Recognition of a Streptomyces peptidoglycan binding-like protein by a helical minibinder

The binder covers a largely helical surface on a peptidoglycan binding-like domain-containing protein from Streptomyces. One part, near the target's amino terminus, is rich in alanine and leucine and bordered by basic residues. The other, later in the chain, displays tyrosine, leucine and histidine among several arginines.

Target sequence: MSIRRPSRSLKATAALTLASAALLAATPPADATEYNFDTCIAQVGSRTAPNGNEIPARNFARGDSGVCVKAIQVVLVRYVVTESEKSGFVDGQFGARTDYYVRLFQHQYRLDADGIVGPSTWGVLAATYTG

Starting sequence of the 94-residue minibinder: SEARERLLRILRAALRILQNEYSQLQQMLANAQMRYRMTASDVKNNPGMGEGKRAQNERYLKMLAKIMKEAKEDMVETKEDIAEVKAMIAEAES

The predicted pose of the binder on its target:
């Protein structure tokens, strides 16, 4: 599900929904182990990127969430996120800040800087992870 | 009441999420503004810059300008949402 930018009332509603989920999630905390491409691929399947790398079978963009977003964020933390912003960056939420750093990453690697982690961007992310 | 207390916990958590979002947008905007100024200065002060590098820098400036515009709009909306949630908290506390 790709959502470009939520409306004003959707933003407030989304915050209330996230807060409700956090309060209802009294179950044991999620594994604090940092997620990677292997974990993401296990959940969503794989495909072949234009550069030949095995990559997750789904695109991700602003509005998405989950373990694949954490995998993206882990790579961004290593290569583009400034030191002062690293704490709490890997939160599994593809918000404005993740979109910004995806676009910086895309520009740096001469990809279209559209904020969408599609096959070409995933391929570069996978290459930097294995390198 | 228990229901009232549950509602307040949800509202206060939502407030924290929105306040954190606003702070993150401020940091992102400052970072993008700095990058924009540096790149714009490089383009202005290097008339001998190759055509390919100039085109790349101009695309980067356009990208940054779009990000800055969207960040400013998001900040206005988030500030309004913060005010709305604060009003809900005040009402629930009364």
């Amino acid at each position: 599900m790709s959502i470009r930018r939520p409306s004003r009332s959707l933003k407030a509603t989304a915050a209330l929904t996230l807060a409700s989920a956090a309060l209802l999630a009294a179950t044991p905390p999620a594994d604090a182990t940092e997620y990677n491409f292997d974990t993401c691929i296990a959940q969503v399947g794989s495909r072949t990127a234009p550069n030949g790398n095995e990559i997750p079978a789904r695109n991700f963009a602003r509005g998405d969430s989950g373990v694949c977003v954490k995998a993206i964020q882990v790579v961004l933390v290593r290569y583009v996120v400034t030191e002062s912003e690293k704490s709490g960056f890997v939160d599994g939420q593809f918000g404005a800040r993740t979109d910004y750093y995806v676009r910086l990453f895309q520009h740096q690697y001469r990809l279209d800087a559209d904020g969408i982690v599609g096959p070409s961007t995933w391929g570069v992310l996978a290459a930097t992870y294995t390198g | 009441s228990e229901a009232r207390e549950r509602l307040l916990r949800i509202l206060r958590a939502a407030l924290r999420i929105l306040q954190n979002e606003y702070s993150q947008l401020q940091q992102m905007l400052a970072n993008a503004q700095m990058r924009y100024r540096m790149t714009a200065s490089d383009v202005k002060n290097n008339p001998g810059m190759g055509e390919g590098k100039r085109a790349q820098n101009e695309r980067y400036l356009k990208m940054l300008a779009k990000i800055m515009k969207e960040a400013k709009e998001d900040m206005v909306e988030t500030k309004e949402d913060i005010a709305e949630v604060k009003a809900m908290i005040a009402e629930a506390e009364s």

Every structure and binding outcome described here is computed rather than measured. Each design is compared with the template, the best design up to that point, which is initially the starting sequence. All swaps are in the binder, whose first two helices face the target.

1. Following R35L, Q56R and E58K, the complex is predicted to show greatly impaired binding. In the template, binder Arg35 on the first helix hydrogen-bonds to target Tyr100 and rests against Leu104. On the second helix, Gln56 bonds to target Arg110, while Glu58 has no lasting partner. The variant cannot be placed reliably. Lost hydrogen bonds and a new positive charge near target Arg110 are both plausible causes.

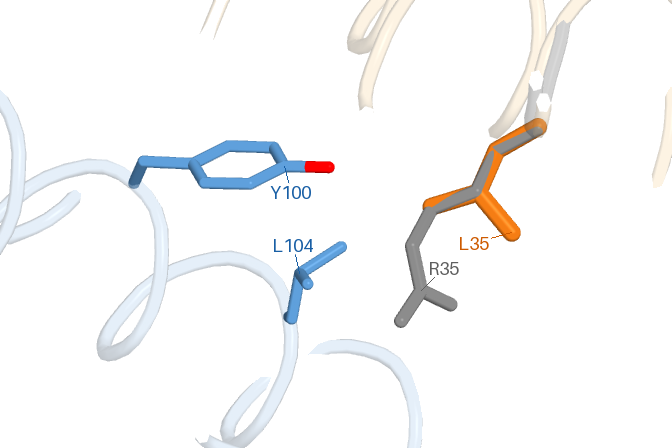
R35L overlaid on the template's pose near target Tyr100 and Leu104, with the old side chain gray, the new one orange and target residues blue. The close-ups each come from a single predicted structure, whose polar contacts are dashed; only those that persist from model to model count as bonds in the text.

2. The swaps I10Q, R35L and E73R give what is expected to be a much worse binder. No dependable binding geometry emerges. Binder Ile10 originally grazes the target's nonpolar stretch from Leu16 to Leu23, and Glu73 pairs with target Arg5, which an arginine would tend to repel. Removal of binder Arg35 is shared with design 1, making it a suspect without isolating it.

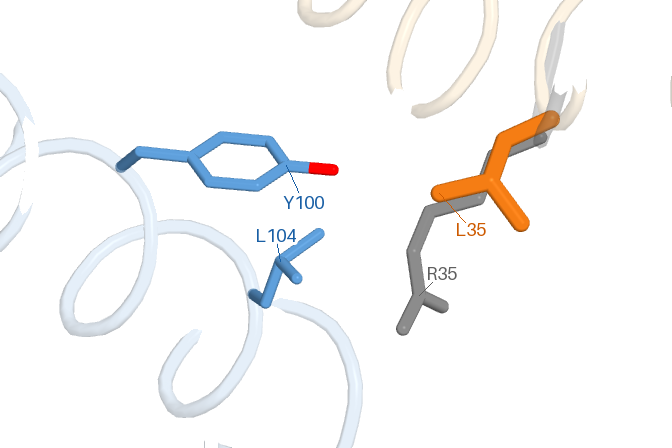
R35L superimposed on the template's pose, beside target Tyr100 and Leu104.

3. The E77D variant is predicted to associate with the target about as readily as the template. On the binder's second helix, aspartate keeps the salt bridge that glutamate makes with target Arg5, so the shorter reach appears sufficient. The swap is not retained.

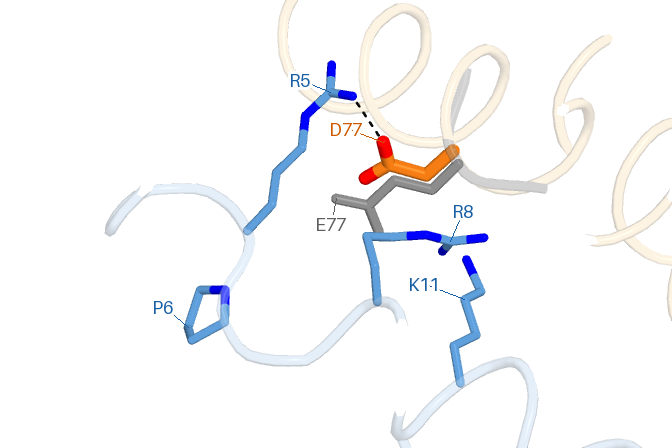
E77D with target Arg5, Pro6, Arg8 and Lys11.

4. The L18I, M63Y and E80D variant is modelled as a weaker binder than the template. Binder residue 18 still touches target Ala15. However, Met63 lies against target Arg103, His107 and Ala113, whereas the bulkier tyrosine meets Tyr100 and Arg103, and the shorter acid at binder position 80 loses target Arg8. Binder Arg35 also gives up its bond to target Tyr100. New contacts elsewhere, including one from binder Gln24 to target Arg97, apparently do not compensate.

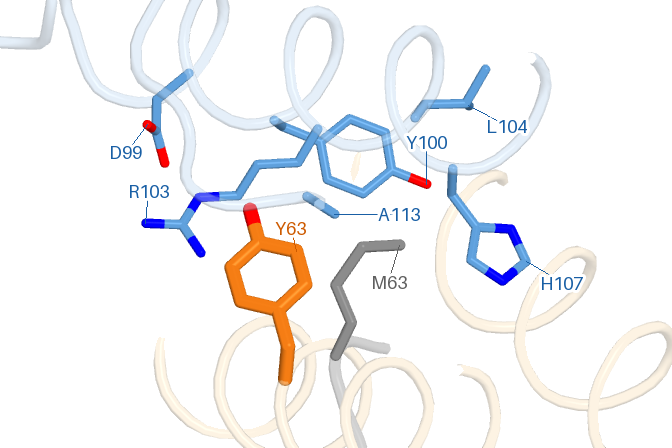
M63Y among target Tyr100, Arg103, Leu104, His107 and Ala113.

5. Following A13F, the complex shows essentially unchanged binding in the prediction. Binder Ala13, on the first helix, touches target Ala19, and phenylalanine extends that contact to Ala22. There is room for the ring, but the extra nonpolar contact brings no evident benefit, and the template keeps alanine.

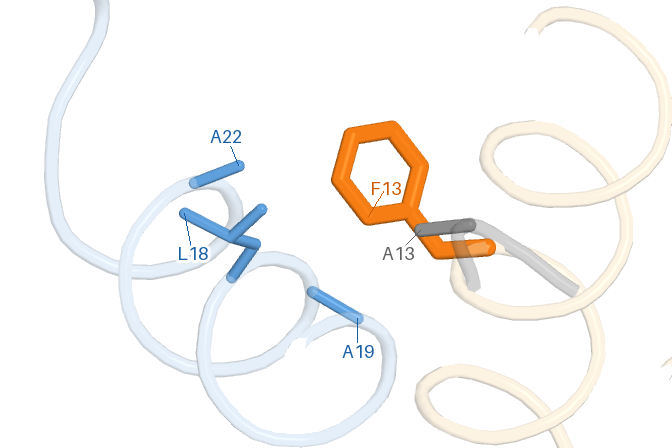
A13F beside target Leu18, Ala19 and Ala22.

6. Together, L25V, Q27L and M28G are expected to make a far worse binder. In the template, binder Met28 covers target Ala96 and Tyr100, while Leu25 and Gln27 only brush target Ala96 and Glu85, respectively. The variant has no trustworthy placement. Glycine removes a packing side chain and tends to loosen helices, so M28G is the likeliest cause, although it is not tested alone.

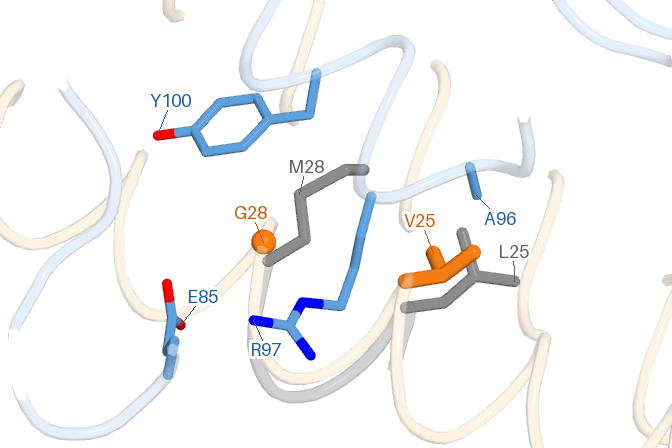
M28G and L25V with target Glu85, Ala96, Arg97 and Tyr100.

7. The M63L variant is predicted to associate more readily than the template. Leucine touches the same target residues as methionine: Arg103, His107 and Ala113. Elsewhere, binder Glu70 gains a salt bridge to target Arg103, and binder Arg35 loses its hydrogen bond to target Tyr100. A less flexible aliphatic side chain may seat the second helix better. This design becomes the template.

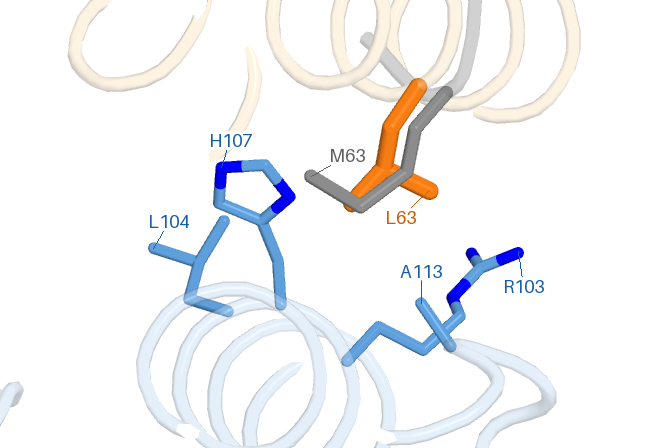
M63L with target Arg103, Leu104, His107 and Ala113.

8. The N31H variant is computed to be a weaker binder than the template. Binder Asn31, on the first helix, hydrogen-bonds to target Thr82 and Tyr100. Histidine preserves the Tyr100 contacts but loses Thr82, and binder Met28 and Arg35 part from target Arg97 and Leu104, respectively. The compact amide probably fits this polar site better than a ring does.

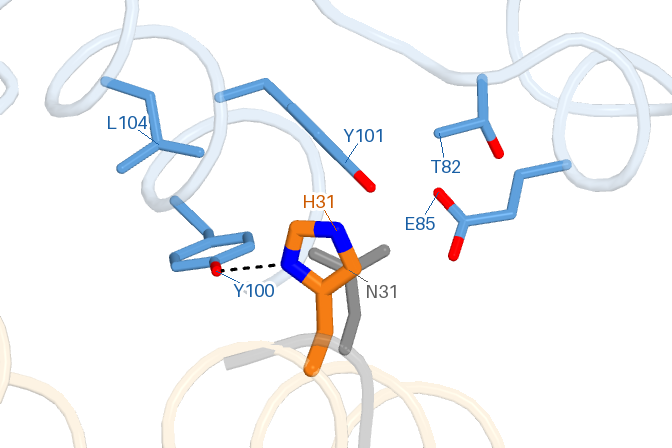
N31H among target Thr82, Glu85, Tyr100, Tyr101 and Leu104.

9. Following I10V, E70Y and D81M, predicted binding is severely impaired. In the template, binder Ile10 touches target Leu23, Glu70 pairs with target Arg103, and Asp81 hydrogen-bonds to target Ser9 and the backbone of Ala12. The variant settles into no convincing arrangement. Removing both acids from a helix facing a basic surface is a reasonable explanation, but the individual effects cannot be separated.

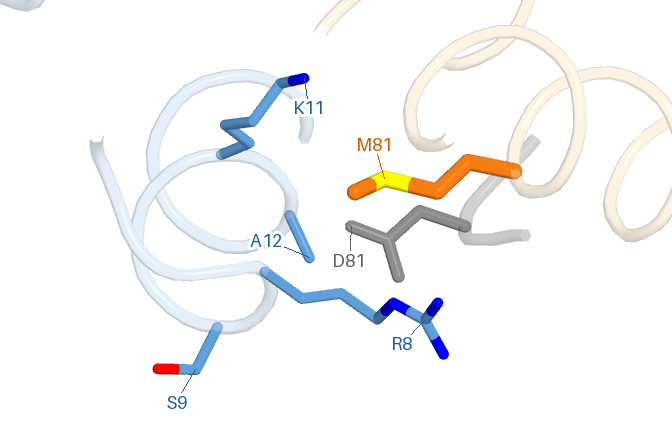
D81M near target Arg8, Ser9, Lys11 and Ala12.

10. The combination A14F, E21Q and Q24I is computed to be a roughly neutral change. Binder position 14 loses target Leu16, and position 21 loses its salt bridge to target Lys11, while Ile24 lies against target Arg97 as glutamine does. The contacts do not explain why these losses cost so little. The template stays.

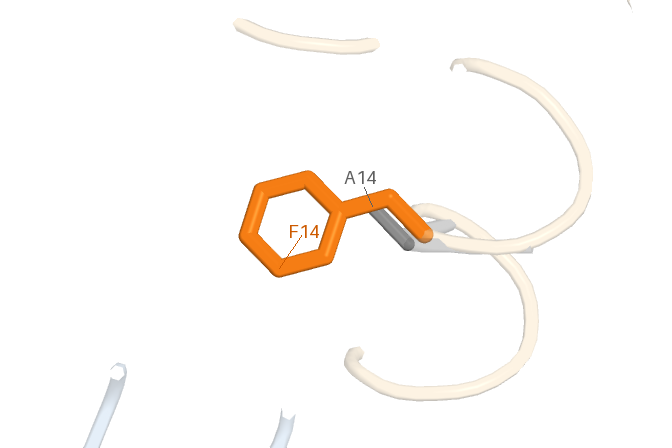
A14F with the old binder laid onto the new pose and no target residue close enough to draw.

11. The variant carrying E21D, R59S and Y60L is predicted to associate more readily than the template. Binder Arg59 sits near the like charge of target Arg110, whereas serine hydrogen-bonds to target His107. Binder Leu60 gives up tyrosine's contact with target Leu104 but stays against His107 and adds a backbone hydrogen bond to it. Binder Asn31 and Arg35 gain bonds to target Tyr101 and Tyr100, respectively, though Asp21 loses the bridge to target Lys11. Reduced repulsion and a better fit around the histidine may account for the gain. All three swaps enter the template.

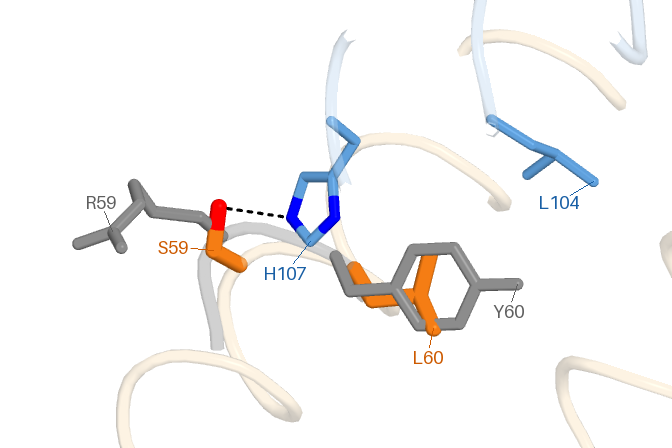
Y60L and R59S beside target Leu104 and His107.

12. The R35I, E70W and E80Q variant is modelled as a far weaker binder than the template. Its position on the target is uncertain. Isoleucine cannot reproduce the hydrogen bonds from binder Arg35 to target Thr82 and Tyr100, and the other swaps remove the acids paired with target Arg103 and Arg8. Losing polar anchors on both helices is probably too much to absorb.

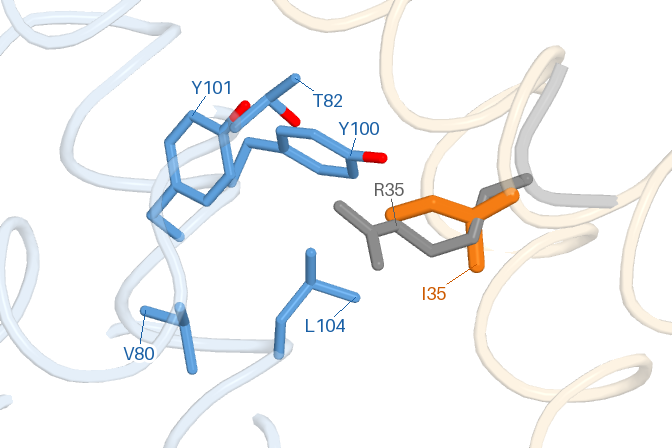
R35I overlaid on the template's pose, with target Val80, Thr82, Tyr100, Tyr101 and Leu104.

13. Following R35V, S59N and L63W, the modelled complex shows greatly impaired binding. No reliable arrangement is found. The swaps remove binder Arg35, replace the serine bonded to target His107, and put a large ring where leucine meets target His107 and Ala113. Crowding at position 63 would agree with the tyrosine in design 4, but either of the other swaps could contribute.

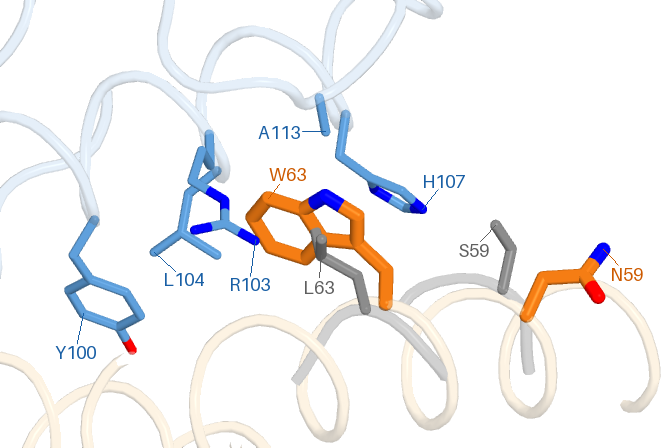
L63W and S59N superimposed on the template's pose, with target Tyr100, Arg103, Leu104, His107 and Ala113.

14. The swaps I17Y, S59R and L60K are expected to yield a worse binder. Binder Ile17 nestles among target Ala15, Leu18 and Ala19, whereas tyrosine finds no lasting contact. Arg59 trades the bond to target His107 for renewed proximity to Arg110. Lys60 still touches target His107 but lacks the backbone bond. Poorer nonpolar fit and added positive charge may both matter.

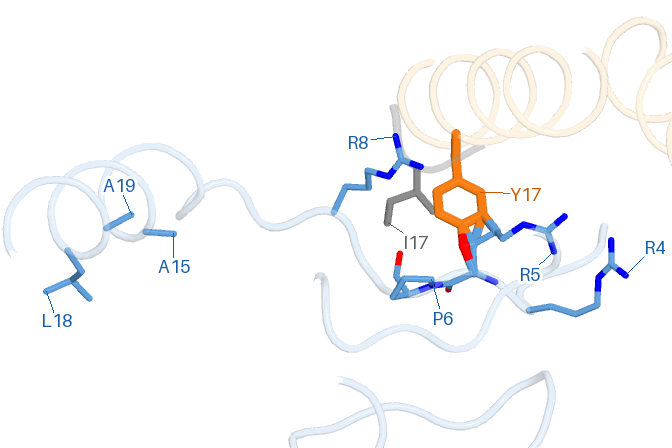
I17Y with target Arg4, Arg5, Pro6, Arg8, Ala15, Leu18 and Ala19.

15. The D74Y variant is predicted to associate less readily than the template. Binder Asp74, on the second helix, forms salt bridges with target Arg5 and Arg62. Tyrosine instead lies against target Lys11, with a backbone hydrogen bond to it. This single swap suggests that charge pairing is worth more here than added packing.

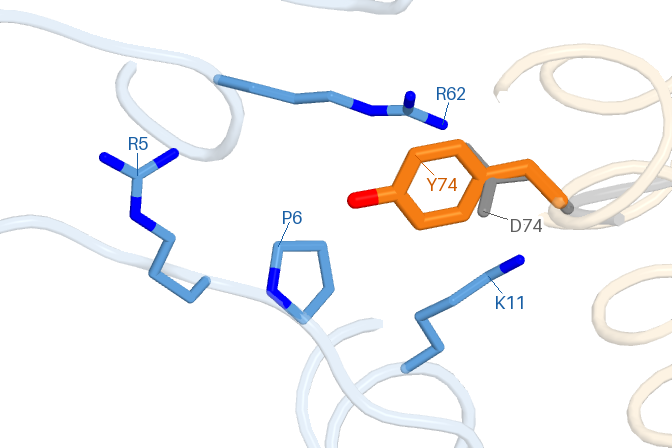
D74Y among target Arg5, Pro6, Lys11 and Arg62.

16. The D21E, M28V and E58K variant is computed to be a stronger binder than the template. The longer acid at binder position 21 reaches target Arg62, where aspartate has no steady partner. Val28 contacts target Ala96, Arg97 and Tyr100, while the template's methionine touches only Tyr100, and binder Gln27 gains a hydrogen bond to target Arg97. Position 58 makes no lasting contact in either form, so the first-helix swaps are the likelier contributors. All three are carried forward.

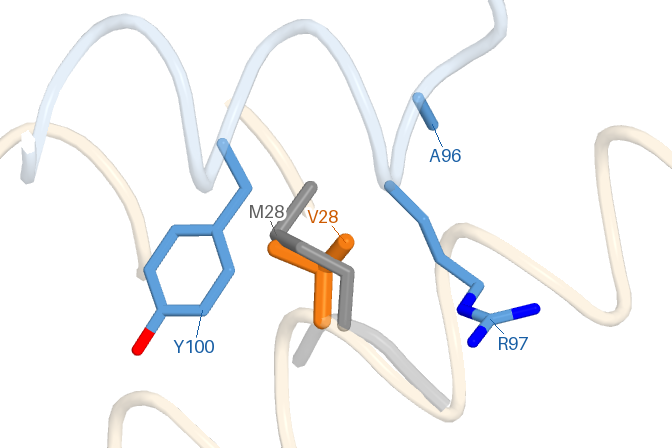
M28V against target Ala96, Arg97 and Tyr100.

17. Following R9L, Q56E and E77R, predicted binding is about the same. Binder Arg9 and Glu77 only skim target Leu23 and Lys11, respectively, and their replacements make no persistent contact. Glu56 loses glutamine's backbone bond to target His107 and merely brushes His107 and Arg110. These positions seem peripheral in this template, and the swaps are not kept.

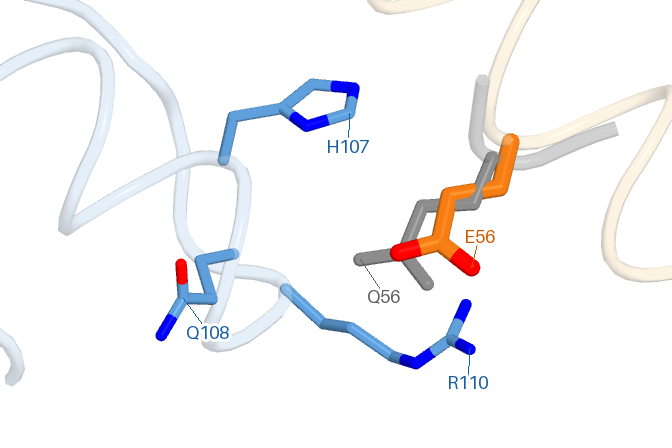
Q56E near target His107, Gln108 and Arg110.

Design 16 is the best overall, with a confidently modelled interface and far better predicted binding than the start. It carries M28V, E58K, R59S, Y60L and M63L, with position 21 back at its original glutamate.

Final sequence: SEARERLLRILRAALRILQNEYSQLQQVLANAQMRYRMTASDVKNNPGMGEGKRAQNKSLLKLLAKIMKEAKEDMVETKEDIAEVKAMIAEAES

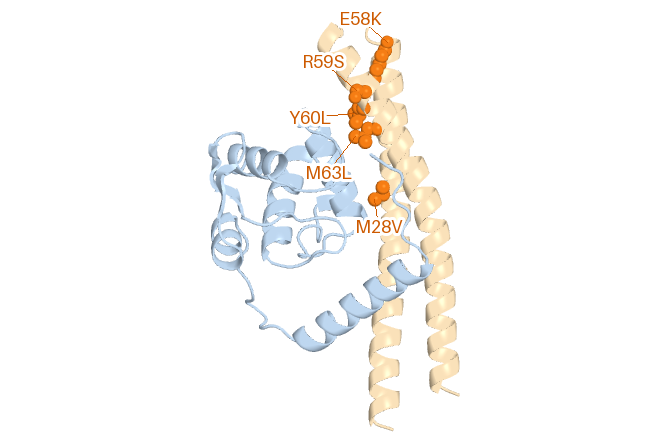
The whole final complex, with the target pale blue, the binder pale orange and side chains that differ from the start as orange spheres.

On the binder's first helix, the predictions favor aliphatic side chains at Ile17, against target Leu18 and Ala19, and at Val28, against target Ala96, Arg97 and Tyr100. Further along, they favor hydrogen-bonding side chains at Asn31 and Arg35, facing the region of target Thr82 and Tyr100. On the second helix, they favor a small polar Ser59 and medium-sized Leu60 and Leu63 around target His107. Acids complete the interface: binder Glu21 and Asp74 pair with target Arg62, Glu70 with target Arg103, and Glu80 with target Arg8. Single swaps support Asn31, Leu63 and Asp74, while the other preferences are inferred from combined changes.

The predictions disfavor aromatic rings at binder positions 17, 31, 63, 70 and 74, glycine at 28, and positive charge near target Arg110. Every design lacking binder Arg35 is predicted to bind far worse, although each also carries other swaps. Overall, the computed preference is for modest nonpolar side chains against the target's helices, with hydrogen bonds and negative charge matched to the polar and basic residues around them.